Nanobody edits at a strand of a DUF1828 protein

The surface covered by this nanobody was a stretch of β-strand, the loop after it and part of a nearby helix on a DUF1828 domain-containing protein from Lapidilactobacillus dextrinicus. Both the structures and the effects on binding described here were computed, not measured, with each verdict resting on how a structure prediction model rated the interface.

Target sequence: MQTITKQTTIRWVKQRLKHGNFKQITLLTFKKDRQIIINDDDGLFSLDEQGYQQVSYTDLDQQAVIKLLKKLLVVEFPRSHTIYVQVIEK

Starting nanobody: QVQLVESGGGLVQVGGSLRLSCVVSGSISSDRDQGWYRQAPGKRREMVADIFNLIYRAYAGSVKGRFTISRDNAKKTSYLQMNNVKPEDTGVYYCRLRASGDYWGQGTQVTVSS

Predicted starting complex, target first:
Amino acid sequence: MQTITKQTTIRWVKQRLKHGNFKQITLLTFKKDRQIIINDDDGLFSLDEQGYQQVSYTDLDQQAVIKLLKKLLVVEFPRSHTIYVQVIEK
Amino acid sequence: QVQLVESGGGLVQVGGSLRLSCVVSGSISSDRDQGWYRQAPGKRREMVADIFNLIYRAYAGSVKGRFTISRDNAKKTSYLQMNNVKPEDTGVYYCRLRASGDYWGQGTQVTVSS
């Protein structure tokens, strides 16, 4: 399972959104007890927040995914330094 | 003066469907956020579904795939379509509008029976 730093996560996700080569990206805490799942359904994105909050966000464009992710990294990954990443490719 | 009026609550069988409506009266801007919240006995009021004016939709995980929020801007109305309801969906459902102010309806009771 690949890891990235919390500090680089937004840039890393931006690159994946730009290339569009994924069906799903999962970002997990080190303990894997909280996660954020980003889905690409033919250019229309959704985000599932599964941690301290249980919320699904739909009908997102790329800018909305990034804006939400910036907020949710604070909410769900407040003390994380390292984030596990899983990618399911198209 | 902005007022919100809910309708469509009532008794529904487990597995059944119900559609809630929230009509907004008064002048409101087109860039408003509208949502539905619920409160079960002994629990905090929780977000069920929310629409942002930029077409984003958020759902509580417990209702994902069962409930759908929609909006008809011409009628100034938001809807919560509740499908495959469960006993834990029982509670008072409130619509909420955020624009220049933060407005709540008075709530409509939904009771899921077996």

Residues are numbered sequentially along each chain, not by an antibody scheme. At the start, binder R57, Y59 and G61 made backbone hydrogen bonds with target T58, S56 and Q54, respectively, much as neighbouring strands pair in a sheet. In the binder's CDR2, Y56 rested against target L60 and A64, R57 formed a salt bridge with target D59, and A58 lay against target Y57. From the framework, M47 touched target V55, while K64 met target S56 and formed a salt bridge with target D48. All edits were to the binder, and each mutant was built on the running best and compared with it.

Y56→R was predicted to be harmful. The tyrosine had covered the nonpolar side chains of target L60 and A64, and with arginine there the nanobody could not be placed reliably. A charged group may have suited that patch poorly.

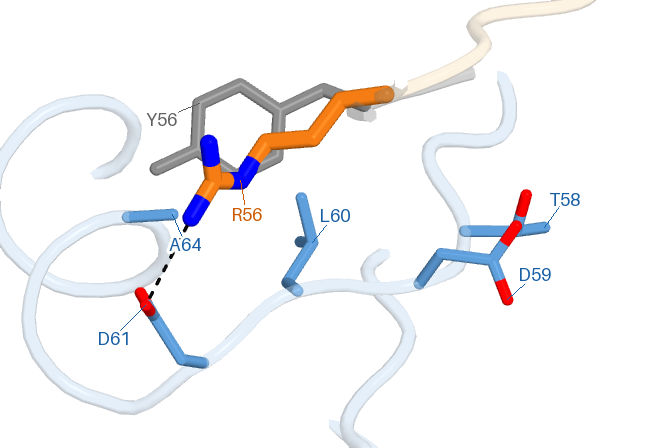
Y56→R near target L60 and A64, with the old side chain in gray, the new one in orange and target residues in blue. Throughout, dashed lines are the polar contacts of just the one model drawn; the text goes by what most predictions agree on, which may be fewer bonds.

The mutant I55→V + Y56→K + R57→N scored below the starting design. Binder I55 had no stable contact, but the other edits removed the ring lying on target L60 and A64 and the charge paired with target D59. No dependable pose emerged, and the blame could not be divided.

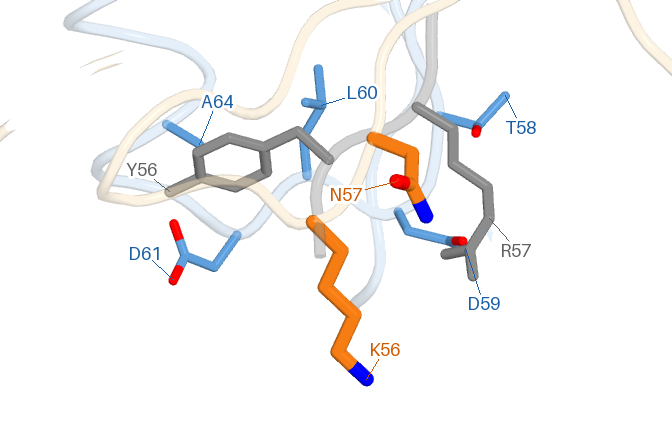
Y56→K + R57→N beside target T58, D59, L60 and A64.

Y56→F + A58→E was predicted to be harmful. One edit removed a hydroxyl, and the other put a longer, acidic side chain where alanine had fitted against target Y57. Crowding was a possible cause, but the modelled complex was too uncertain to show it.

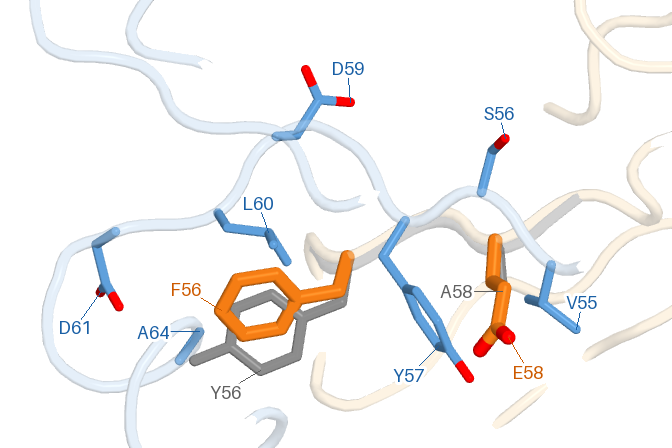
Y56→F + A58→E, laid onto the earlier design's pose, near target Y57, L60 and A64.

With Y56→N + A58→D, the nanobody scored below the running best. Small polar side chains replaced those that had touched target L60, A64 and Y57, and the binding position became unclear. Such groups are costly to take out of water, which may have contributed.

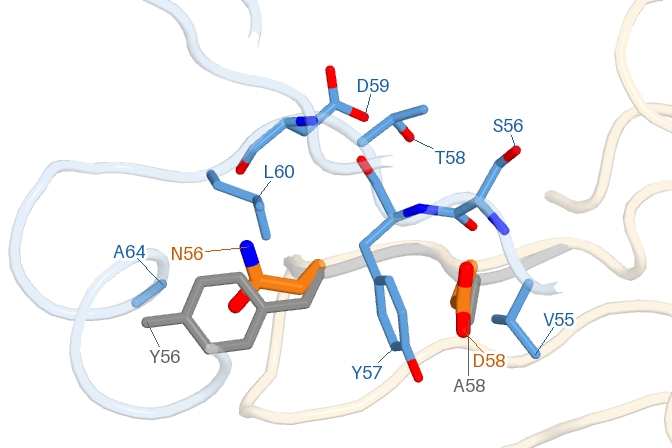
Y56→N + A58→D, laid onto the earlier design's pose, with target Y57, L60 and A64.

R57→K was predicted to be helpful and was carried forward. Lysine kept the positive charge and the backbone hydrogen bond to target T58, but lacked arginine's salt bridge with target D59. These contacts did not explain the gain.

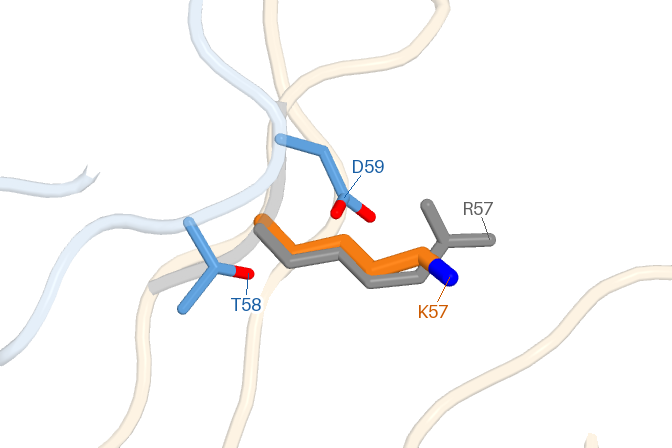
R57→K beside target T58 and D59.

Y56→F scored far below the new running best. In that design, the tyrosine lay against target L60, D61 and A64 and hydrogen-bonded to D61. Phenylalanine, which lacks only the hydroxyl, gave no trustworthy pose, suggesting that the ring alone was insufficient in this setting.

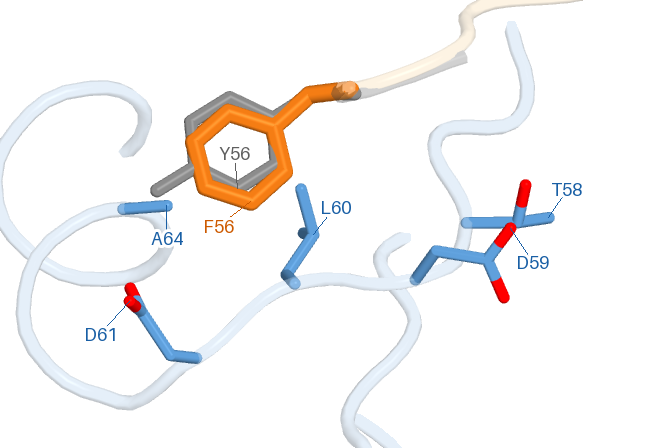
Y56→F near target L60, D61 and A64.

The pair Y56→V + Y59→E was predicted to be very harmful. Valine has much less reach than the tyrosine that had met target L60, D61 and A64. Glutamate could in principle have kept the backbone bond to target S56, but the prediction settled on no clear arrangement.

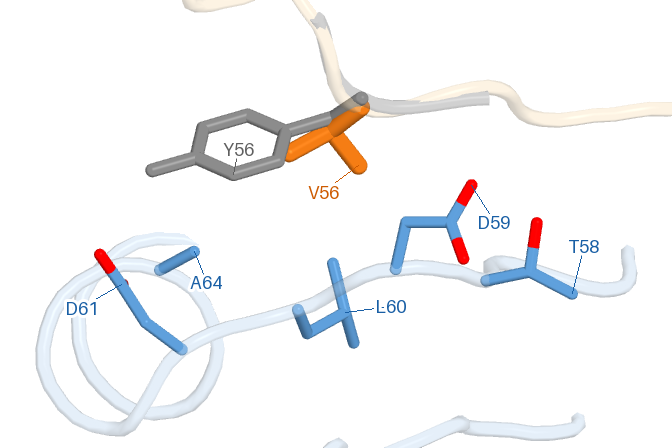
Y56→V facing target L60, D61 and A64.

F52→P + L54→G scored above the running best and replaced it. Binder F52 had by then been touching target Y57 and L68, whereas proline made no lasting contact, and neither did either residue at binder position 54. Meanwhile, binder Y56 gained contact with target Y57 and lost both its packing and its hydrogen bond with target D61. Proline restricts a backbone and glycine frees it, so the pair may have reshaped CDR2.

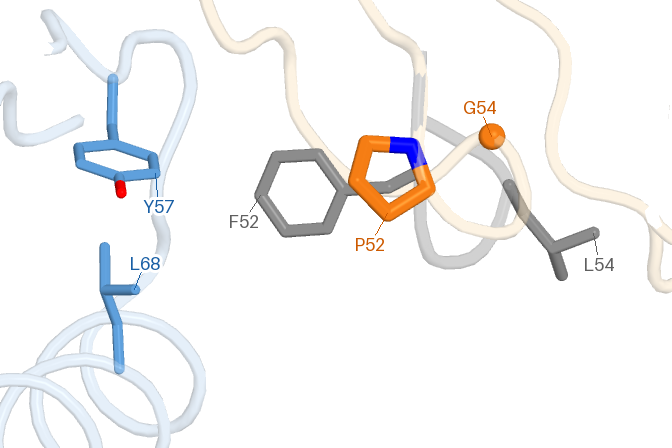
F52→P + L54→G with target Y57 and L68.

Y56→F + K57→V was predicted to be strongly harmful. The tyrosine had lain on target Y57, L60 and A64, and the lysine's backbone had bonded to target T58, but the mutant had no reliable placement. The bond to target D61 was already gone, so its loss could not explain this result.

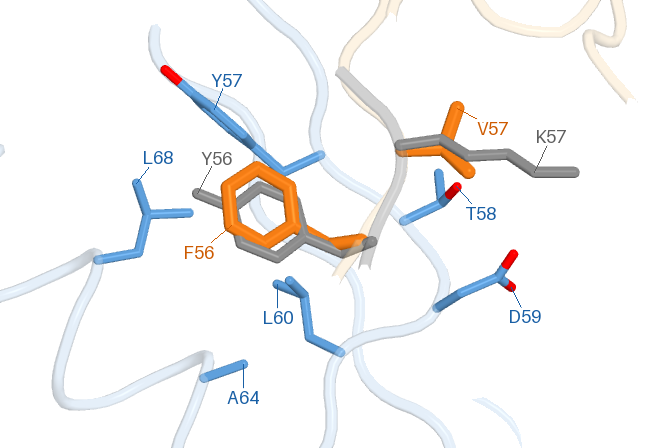
Y56→F + K57→V near target Y57, T58, D59 and L60.

On its own, A58→N scored far below the running best. Alanine had sat against target Y57, between binder residues paired with the target strand, and asparagine left the complex poorly defined. Together with the earlier glutamate and aspartate mutants, this suggested little tolerance for a larger, polar side chain there.

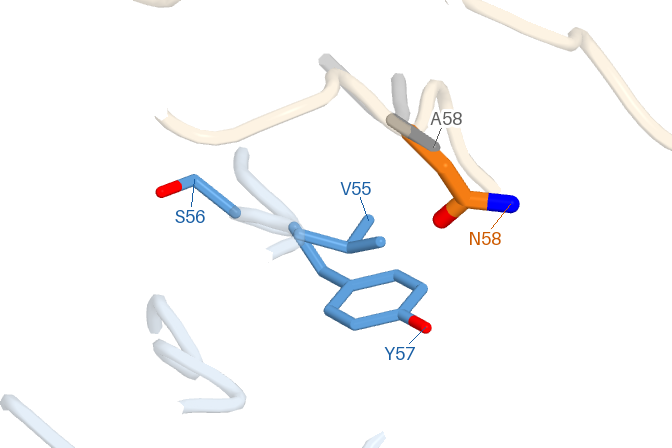
A58→N beside target V55, S56 and Y57.

I55→L + Y59→H was predicted to be helpful, and both edits were kept. Leucine only grazed target D59, as isoleucine had, and histidine preserved the backbone hydrogen bond to target S56. A backbone bond can survive a change of side chain, but the unchanged contacts left the improvement unexplained.

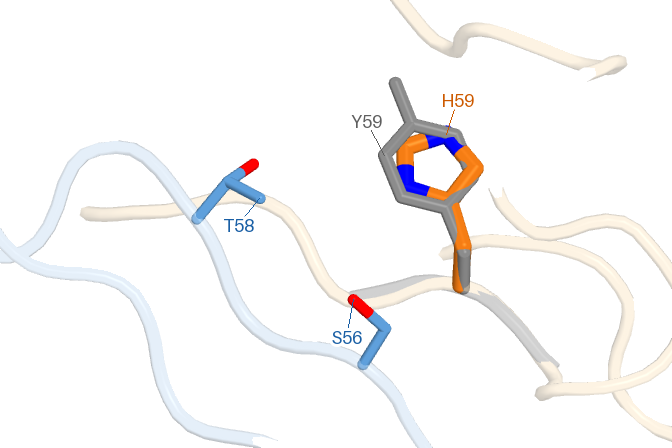
Y59→H with target S56 and T58.

The K57→Q mutant scored far below the running best. Glutamine retained the backbone bond to target T58 and even added a hydrogen bond to target D59. A positive charge near that aspartate may have been worth more than a neutral hydrogen bond, consistent with the poorer mutants carrying asparagine or valine here.

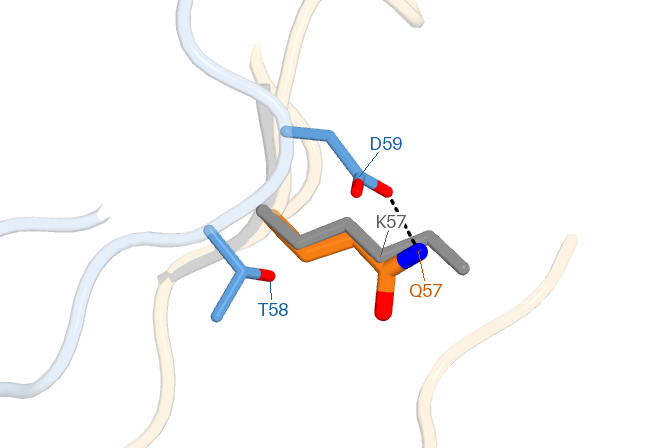
K57→Q next to target T58 and D59.

Y56→L was predicted to be very harmful. The tyrosine's contacts with target Y57, L60 and A64 gave way to an uncertain pose. Leucine is hydrophobic but branched rather than flat, so nonpolar character alone was apparently not enough.

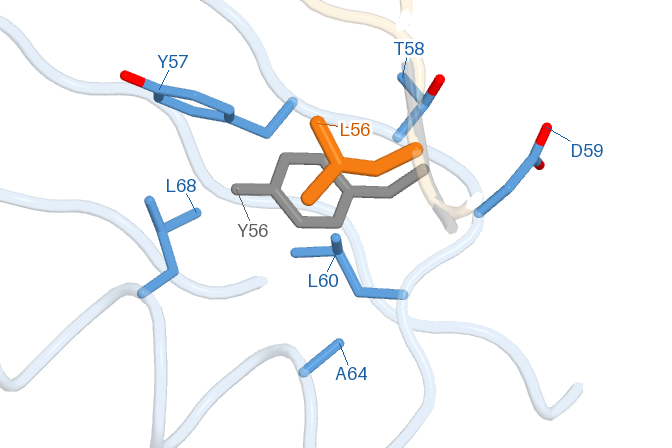
Y56→L among target Y57, L60 and A64.

D33→T + L55→G was predicted to be harmless, scoring about level with the running best, and was not carried forward. Binder position 33, in CDR1, had no consistent target contact before or after, and position 55 still only brushed target D59. Neither side chain seemed to contribute much.

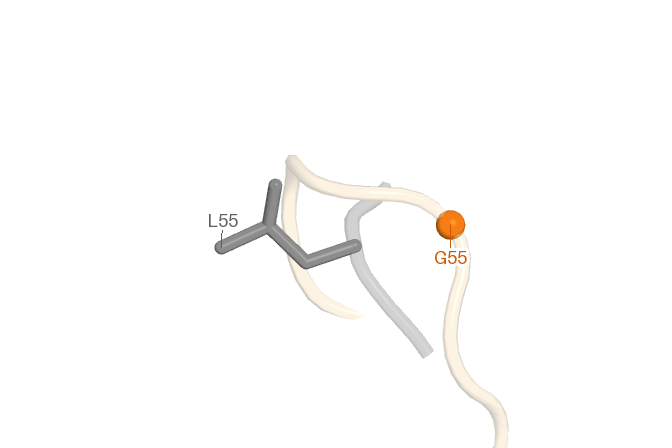
L55→G, with no target residue close enough to be drawn.

Y56→A scored far below the running best. A methyl group replaced the side chain that had spanned target Y57, L60 and A64, and no convincing complex remained. The edit probably left that patch uncovered.

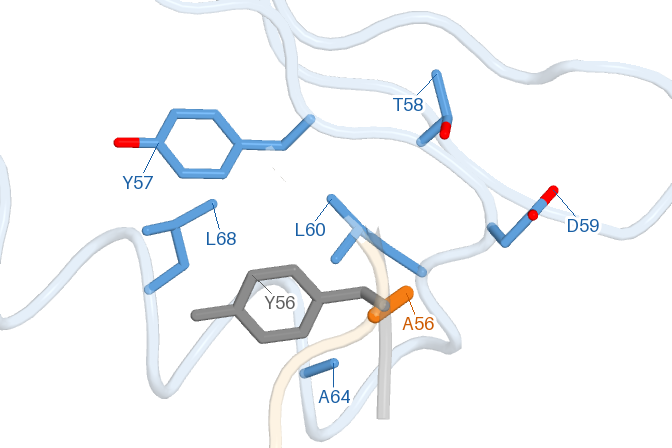
Y56→A opposite target Y57, L60 and A64.

P52→F + L55→D + Y56→A scored above the running best and took its place. Where proline had made no stable contact, the restored phenylalanine lay against target Y57 and L60. Binder A56 only skimmed target T58, D59 and L60, binder D55 remained marginal to target D59, and binder K57 gained a salt bridge with that aspartate. F52 plausibly took over part of the tyrosine's role, which would explain why alanine was now tolerated, although no mutant isolated that effect.

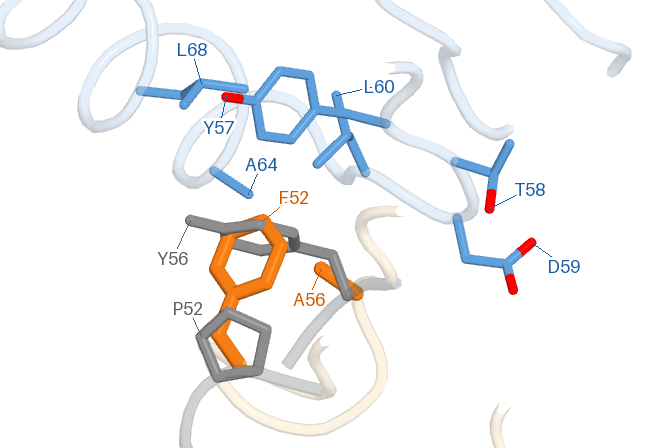
Y56→A + P52→F near target Y57, D59 and L60.

This last mutant was the best overall and scored far above the start, with a confidently predicted interface. Its net edits were L54→G + I55→D + Y56→A + R57→K + Y59→H.

Final nanobody: QVQLVESGGGLVQVGGSLRLSCVVSGSISSDRDQGWYRQAPGKRREMVADIFNGDAKAHAGSVKGRFTISRDNAKKTSYLQMNNVKPEDTGVYYCRLRASGDYWGQGTQVTVSS

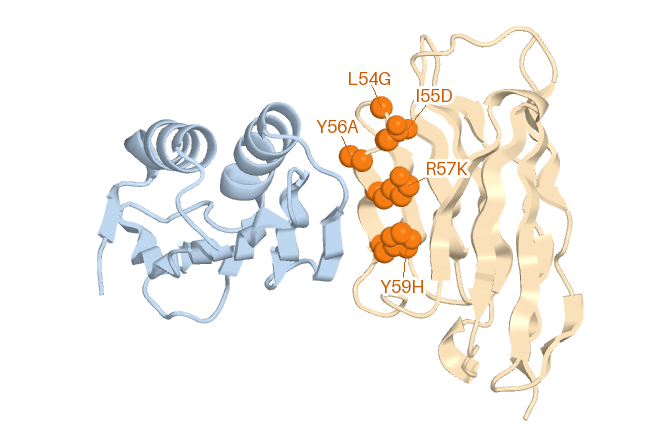
The whole final complex, with the target in pale blue, the binder in pale orange and side chains that differ from the start as orange spheres.

The predictions favored a binder whose backbone at positions 57, 59 and 61 paired with target T58, S56 and Q54, supported by the unedited framework residues M47, on target V55, and K64, on target D48 and S56. They favored lysine at binder position 57, near target D59, and a small alanine at 58, against target Y57. Histidine was accommodated at binder position 59, and position 55 accepted varied side chains.

The patch around target Y57 and L60 appeared to need an aromatic partner, either binder Y56 or, in the final combination, F52 alongside A56. The changes to avoid, on these predictions, were removing the positive charge at binder position 57, putting a larger polar residue at 58, and replacing Y56 without compensating changes nearby. Simply having F52 was no guarantee, since the early mutants that lost Y56 all carried it and still scored below the running best.